# Replacements in a minibinder against an Asgard SCP2 domain-containing protein

The starting design was a 90-residue minibinder with no well-defined placement on its target, an SCP2 domain-containing protein from the Asgard group. All structures and binding outcomes here were computed, not measured.

Target sequence: MGNIDEVKKLIDDGAFEAENLPVFLGALQELAGESEDLQDELEDTEDVKIQFDVKDTIKAWIKIEDHELTAGEGEVDDPDVTLQMDEATGRGMFTGETDAASAYMQGDLKIVGEMAKAMKLRALIEIVAEELDIEFE

Starting design: GELRTYMVRVDYKKPASRKDLRSMIRFIKKFLLDNGIEYLFLQDPKSGKRVSILVLVDEEGEKKLKILMKMIREKGKDLGVKAEAIFLAA

Predicted structure:
């Protein structure tokens, strides 16, 4: 439960930043072990590996394999999709100051690989947002 | 069909209340879900002036996006809403 509580505190304090990504990923793993809604959706979810690369700040990943979600800091082998951005863009998207669609069109956010696989995770993302009482952009 | 990526952008000429923005976002999400259209980023309603969503559609979905643009413009007409689906990639 520790990571879920920390994510909620960071959101309440308006302090969520790109360097907090590992705490968020830890919360996702905790939810995957606790939330029946998330577990039910994972049973319908195909394997996918997503790499996050915040330049000069942090690398992290999410992996769904055999209907199980894991996450971690660093690099994952052979990701299906990689999200690349600098720290300012990542922070702005987490805080809502940066329009993710505009960042993508301007090249500040790069999505490399199989975007369709990442978009199919939207239902999982919405369940997670509901469980953490946050809105993703 | 081959999937295509579009940006759905909704721009308000007059400031929208939080309630109006959330209503618009809920409307768009329901349309996309009802029509099986994958989407990824939904703009936080706090911005007050723009909603942006990446969507993934085939040729039939492109027809549905045209319908959605018209529906968005009608829903937001009192606030001078412009809506467009911008092609990004195939």
């Amino acid at each position: 439960m520790g990571n879920i509580d920390e994510v909620k505190k960071l959101i309440d304090d308006g302090a969520f930043e790109a360097e907090n990504l590992p705490v968020f990923l830890g919360a996702l793993q905790e939810l995957a072990g606790e939330s029946e809604d998330l577990q039910d959706e994972l049973e319908d979810t195909e394997d996918v590996k997503i790499q996050f690369d915040v330049k000069d700040t942090i690398k992290a990943w999410i992996k769904i394999e055999d209907h199980e979600l894991t996450a971690g800091e660093g690099e994952v082998d052979d990701p299906d999709v990689t999200l690349q951005m600098d720290e300012a863009t990542g922070r702005g998207m987490f805080t809502g100051e940066t329009d993710a669609a505009s960042a993508y069109m301007q090249g500040d956010l790069k999505i490399v690989g199989e975007m369709a696989k990442a978009m199919k995770l939207r239902a999982l993302i919405e369940i997670v947002a509901e469980e953490l009482d946050i809105e993703f952009e | 069909g081959e999937l295509r990526t579009y940006m759905v952008r909704v721009d308000y000429k007059k400031p929208a209340s939080r309630k109006d923005l959330r209503s618009m976002i809920r409307f768009i999400k329901k349309f996309l879900l009802d029509n099986g259209i994958e989407y990824l980023f939904l703009q936080d309603p706090k911005s007050g002036k723009r909603v942006s969503i990446l969507v993934l559609v085939d040729e039939e979905g492109e027809k549905k996006l045209k319908i959605l643009m018209k529906m968005i413009r009608e829903k937001g007409k009192d606030l001078g809403v412009k809506a467009e689906a911008i092609f990004l990639a195939a």

Each round made one replacement in the parent sequence, meaning the best binder design up to that point.

## 1. Q43E

Loop residue Gln43, whose contacts were uncertain, became glutamate. The predicted outcome was a loss of binding. The binder's placement stayed unresolved, leaving no structural explanation.

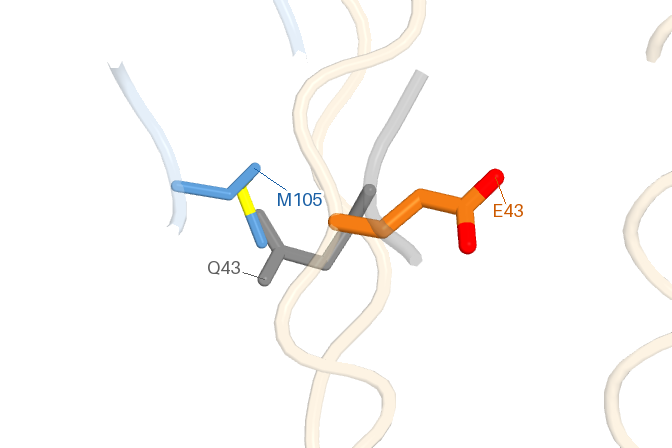
Q43E near target Met105, with the old binder overlaid on the new pose, the old side chain gray, the new one orange and target residues blue. Throughout, dashed lines are the polar contacts of just the one model drawn; the description keeps to bonds found in a majority of the models.

## 2. Y39L

Leucine replaced Tyr39, another loop residue without assignable contacts. With the parent sequence as the baseline, Y39L lowered predicted affinity. The aromatic ring or its hydroxyl may have mattered, but neither complex was reliable enough to tell.

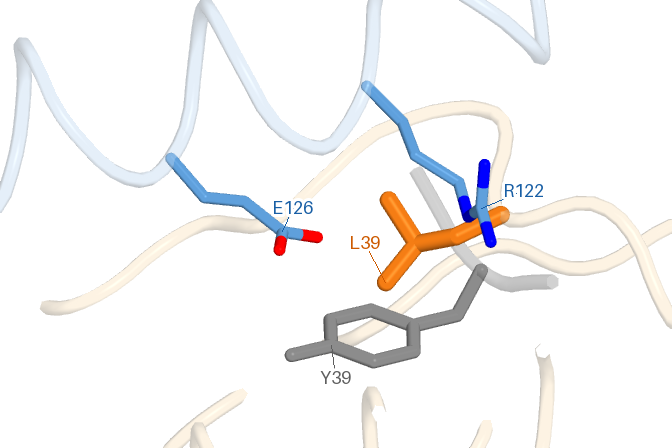
Y39L beside target Arg122 and Glu126.

## 3. Y39D

The same tyrosine became a short, charged aspartate. All told, the variant was predicted to bind more weakly. Its contacts also remained uncertain, and the starting design was retained.

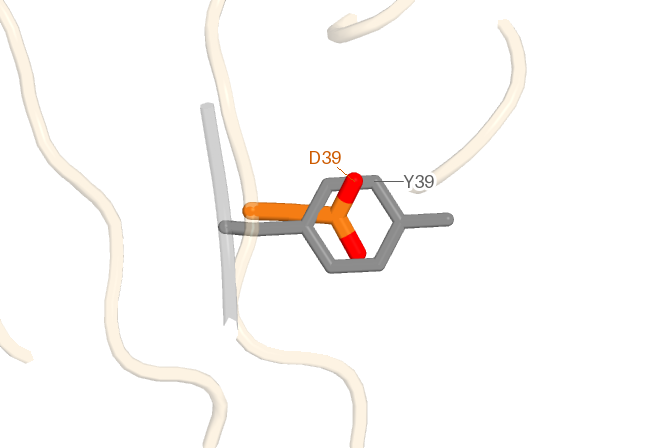
Y39D, with the old binder overlaid on the new pose and no target residue close enough to draw.

## 4. E38Y

Loop residue Glu38, also without known partners, became tyrosine. Our calculations indicated that this favored complex formation, and E38Y was carried forward. The binder now took a defined position, with Tyr38 against target Met119 and Lys120. The ring plausibly offered a broad surface to methionine and to the hydrocarbon stem of lysine.

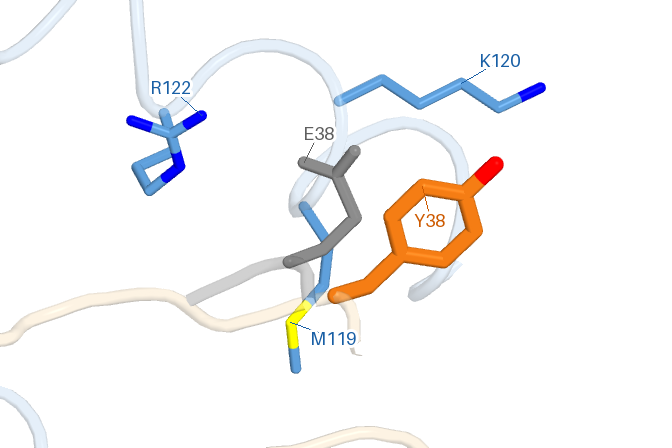
E38Y with target Met119, Lys120 and Arg122.

## 5. D44A

Alanine replaced Asp44, a loop residue that grazed target Phe136 and Glu137. The outcome was a large gain in predicted binding, and D44A joined the parent sequence.

Ala44 made the same faint contacts, so relief of repulsion from Glu137 was one possible cause. The interface also shifted. Binder Met7 met target Ala101 and Ser102, binder Phe41 left target Ala101 and Leu109, and binder Lys29 approached the like-charged target Arg122.

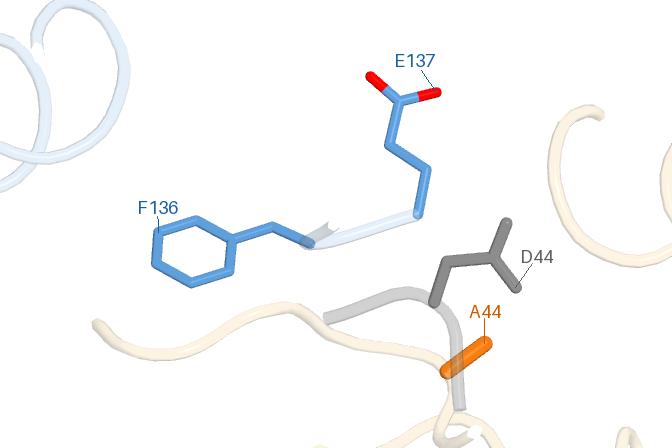
D44A beside target Phe136 and Glu137.

## 6. T5Y

Thr5, on the first strand and in light contact with target Tyr104 and Met115, became tyrosine. Relative to the parent sequence, T5Y sharply lowered computed affinity. The binder could no longer be placed reliably, perhaps because the ring was too bulky for this site.

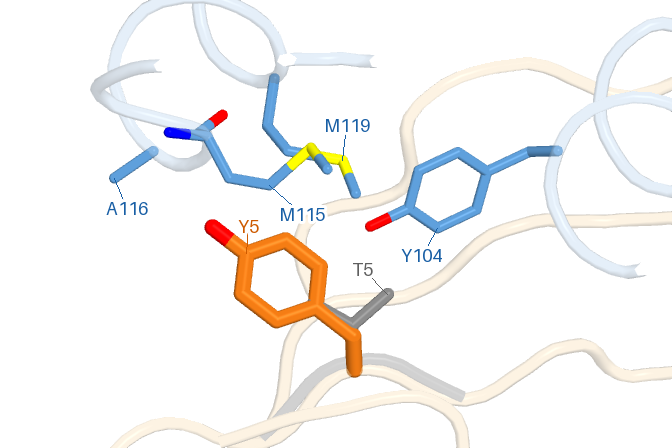
T5Y overlaid on the earlier design's pose, with target Tyr104, Met115, Ala116 and Met119.

## 7. V55E

Glutamate replaced Val55, a second-strand residue that only brushed target Met119. Overall, the variant was predicted to bind far more weakly. Glu55 found no lasting partner, and among other shifts binder Leu40 lost target Arg122 and binder Gln43 lost target Phe136. Fresh contacts with target Leu109 and Asp99 evidently did not compensate. Exchanging a strand-favoring hydrophobic residue for a charge may have disturbed the binder's own packing.

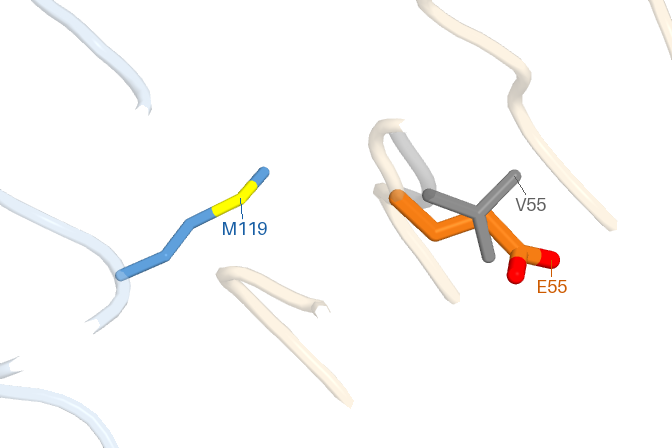
V55E beside target Met119.

## 8. I53T

Ile53, on the same strand and just within reach of target Ala101, became threonine. The calculations indicated that I53T favored the complex, and it was kept alongside E38Y/D44A. Thr53 touched Ala101 just as lightly. Threonine is smaller and more polar while retaining the branching that suits strands, but the contacts did not explain the gain.

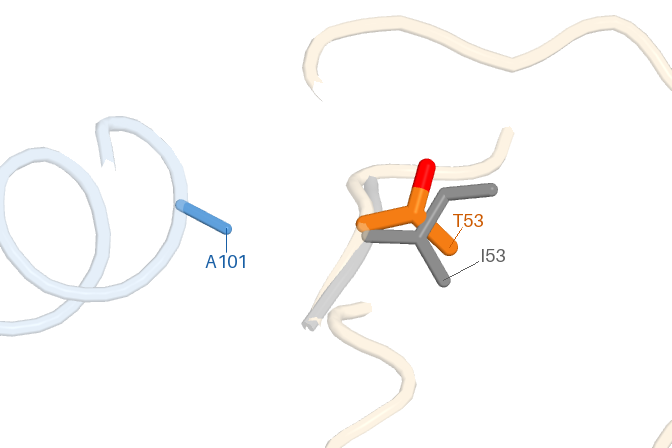
I53T beside target Ala101.

## 9. Y39F

Y39F removed the hydroxyl from Tyr39, which now lay against target Arg122 and hydrogen-bonded to both it and target Glu126. The predicted outcome was no real change in binding, so tyrosine stayed. Phe39 kept the packing without the hydrogen bonds, suggesting that the ring supplied most of the benefit.

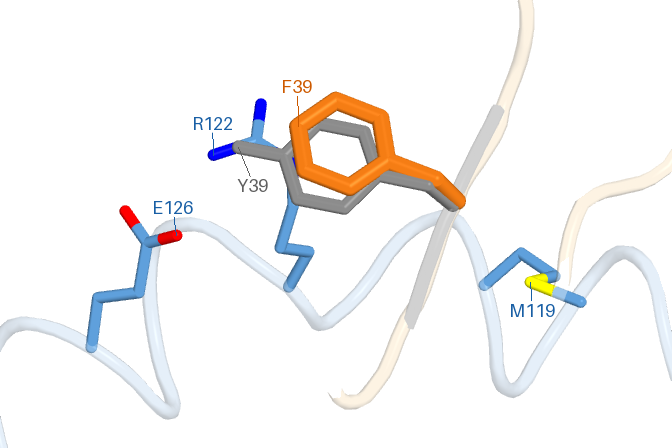
Y39F with target Met119, Arg122 and Glu126.

## 10. Y38A

Tyr38, resting on target Met119 and Lys120, was cut back to alanine. Predicted affinity stayed near that of the parent sequence, which was retained. Ala38 reached only Met119, and binder Ile25 parted from target Glu137. Despite the gain in round 4, the ring appeared dispensable in this background.

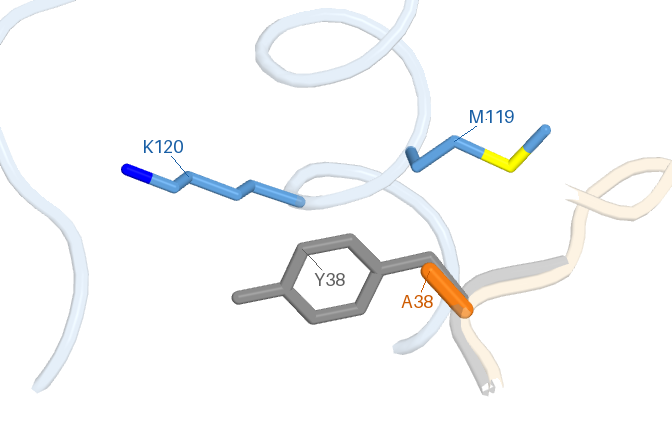
Y38A with target Met119 and Lys120.

## 11. Y39Q

Glutamine replaced Tyr39, the partner of target Arg122 and Glu126. All told, this variant was expected to bind more weakly. Gln39 still touched Arg122 but made neither hydrogen bond. Since phenylalanine had shed those bonds without penalty, the likelier cost was losing a flat aromatic face against the arginine.

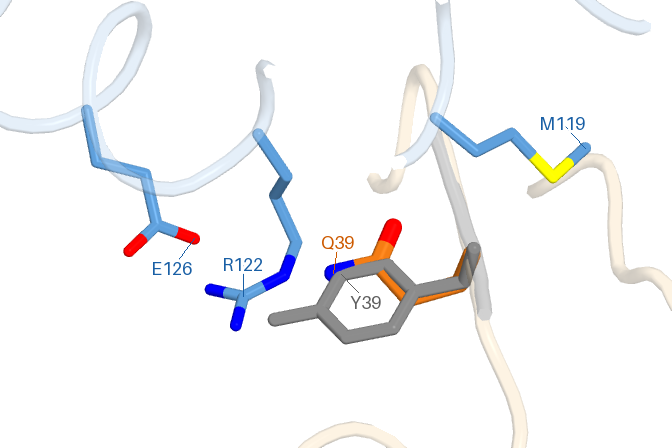
Y39Q with target Met119, Arg122 and Glu126.

## 12. Q43A

Alanine replaced Gln43, which contacted target Asp99 and Phe136 and hydrogen-bonded to the backbone of target Ala100. Our calculations found Q43A about neutral toward complex formation, and it was not adopted. Ala43 kept only Phe136, while binder Arg18 gained a hydrogen bond to the backbone of target Glu137. The amide thus seemed optional, and the loss with Q43E may have reflected an acid placed near Asp99.

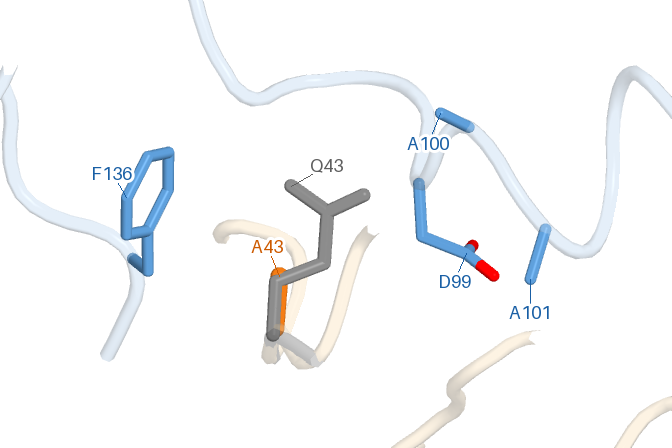
Q43A with target Asp99, Ala100, Ala101 and Phe136.

## 13. L54E

Leu54, seated against target Ala101 and Tyr104 from the second strand, became glutamate. The result was a large loss of predicted binding. The complex no longer had a dependable arrangement, probably because burying a carboxylate on this largely nonpolar patch was too costly.

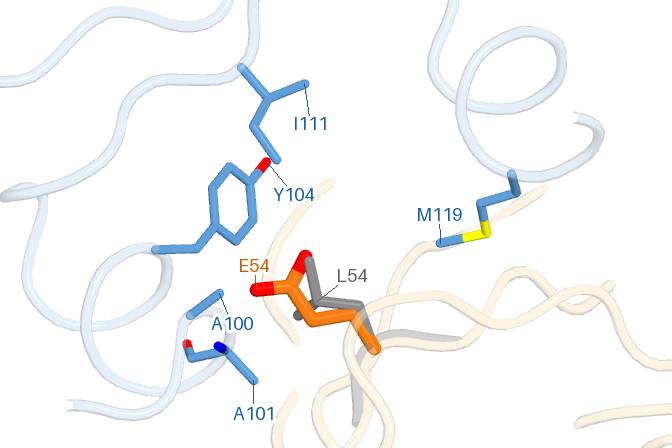
L54E overlaid on the earlier design's pose, with target Ala100, Ala101, Tyr104, Ile111 and Met119.

## 14. A44N

Asparagine replaced Ala44, which skimmed target Phe136 and Glu137. Against the parent sequence, A44N lowered modelled affinity. Asn44 grazed only Phe136, although binder Lys46 and Ser47 picked up contacts with target Glu97. Asparagine is neutral, so charge alone could not explain the preference for alanine. A small nonpolar residue may simply have suited this loop better.

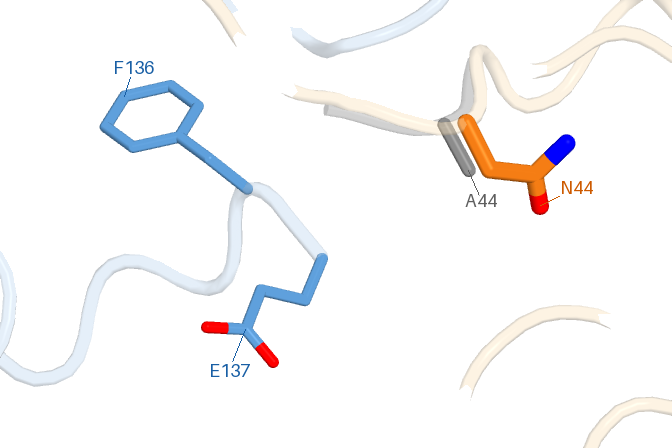
A44N beside target Phe136 and Glu137.

## 15. F41Y

F41Y added a hydroxyl to loop residue Phe41, which sat against target Ala100. On balance, the variant was predicted to bind far more weakly. Tyr41 met target Ile125 and Phe136 instead. Binder Leu40 lost target Ala118 and Arg122, and binder Gln43 lost Phe136, though binder Ile86 gained target Met105. The hydroxyl likely fitted poorly in these nonpolar surroundings and displaced the loop.

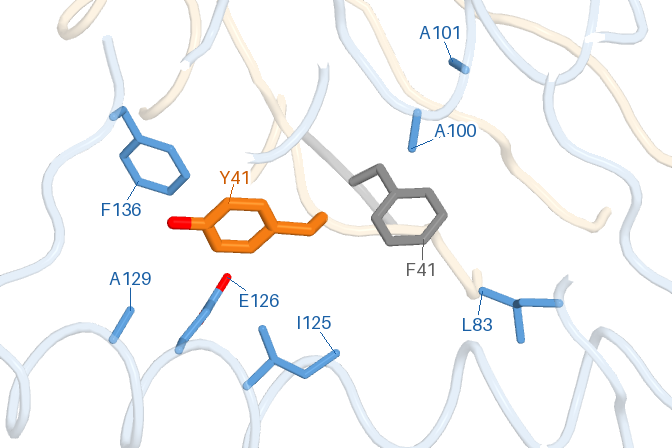
F41Y among target Leu83, Ala100, Ala101, Ile125, Glu126, Ala129 and Phe136.

## 16. Y38E

Tyr38, against target Met119 and Lys120, was returned to the original glutamate. The calculations indicated little effect on complex formation, and tyrosine was retained. Glu38 kept the Met119 contact, while binder Tyr39 lost its hydrogen bond to target Arg122. The early advantage of Tyr38 had apparently faded once D44A/I53T were present.

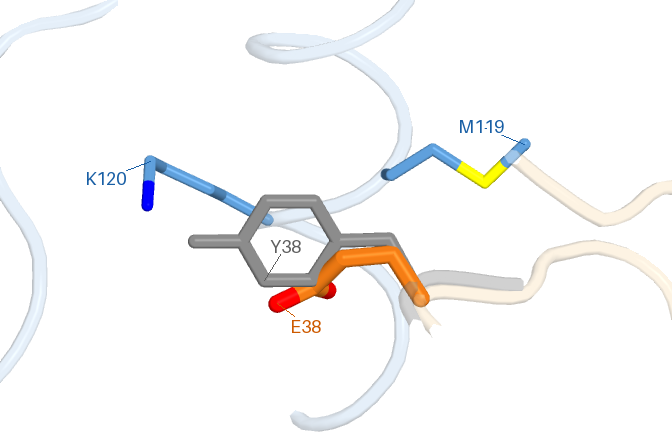
Y38E with target Met119 and Lys120.

## 17. R4Y

Tyrosine replaced Arg4, a first-strand residue with no persistent target contact. The computed outcome was essentially unchanged binding, and the parent sequence stood. Tyr4 likewise found no partner, consistent with a position outside the interface, and the separation of binder Leu56 from target Met115 carried no evident cost.

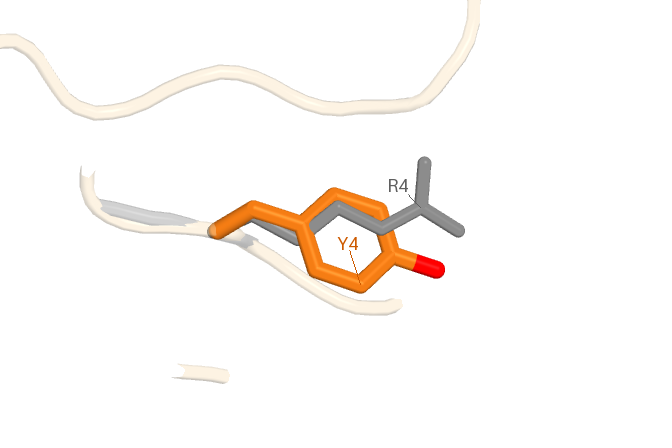
R4Y, with no target residue close enough to draw.

## The best design and what the predictions favored

The best design was E38Y/D44A/I53T, with a well-defined modelled interface and far stronger predicted binding than the start.

Final sequence: GELRTYMVRVDYKKPASRKDLRSMIRFIKKFLLDNGIYYLFLQAPKSGKRVSTLVLVDEEGEKKLKILMKMIREKGKDLGVKAEAIFLAA

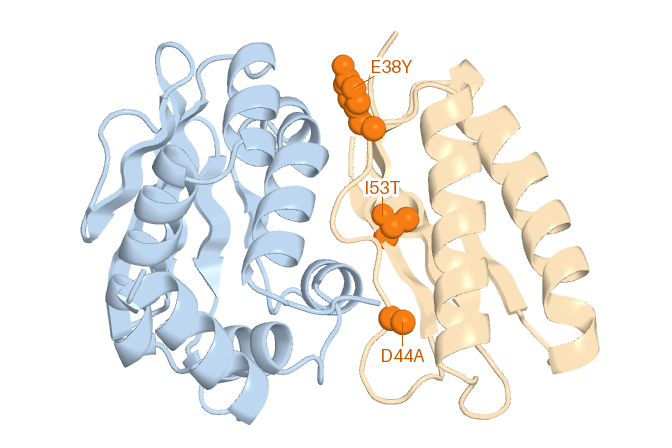
The final complex, with the target pale blue, the binder pale orange and the side chains changed by E38Y/D44A/I53T as orange spheres.

The predictions favored a binder that covered the target's nonpolar helical surfaces. That meant hydrophobic Leu54 on target Ala101 and Tyr104, phenylalanine at position 41 on target Ala100, and an aromatic ring at 39 against target Arg122. Binder Met7, Leu40, Leu56 and Leu88 extended this cover toward target Met105, Met115 and Met119, and binder Lys29 formed a salt bridge with target Glu126, though none of these was varied.

Lightly contacting binder positions mattered too, with alanine preferred at 44, threonine at 5 and 53, and valine at 55. Positions 4 and 38 were tolerant in the final background, and 43 accepted alanine. The predictions argued against glutamate at 43, 54 or 55, aspartate or asparagine at 44, nonaromatic residues at 39, and tyrosine at 5 or 41.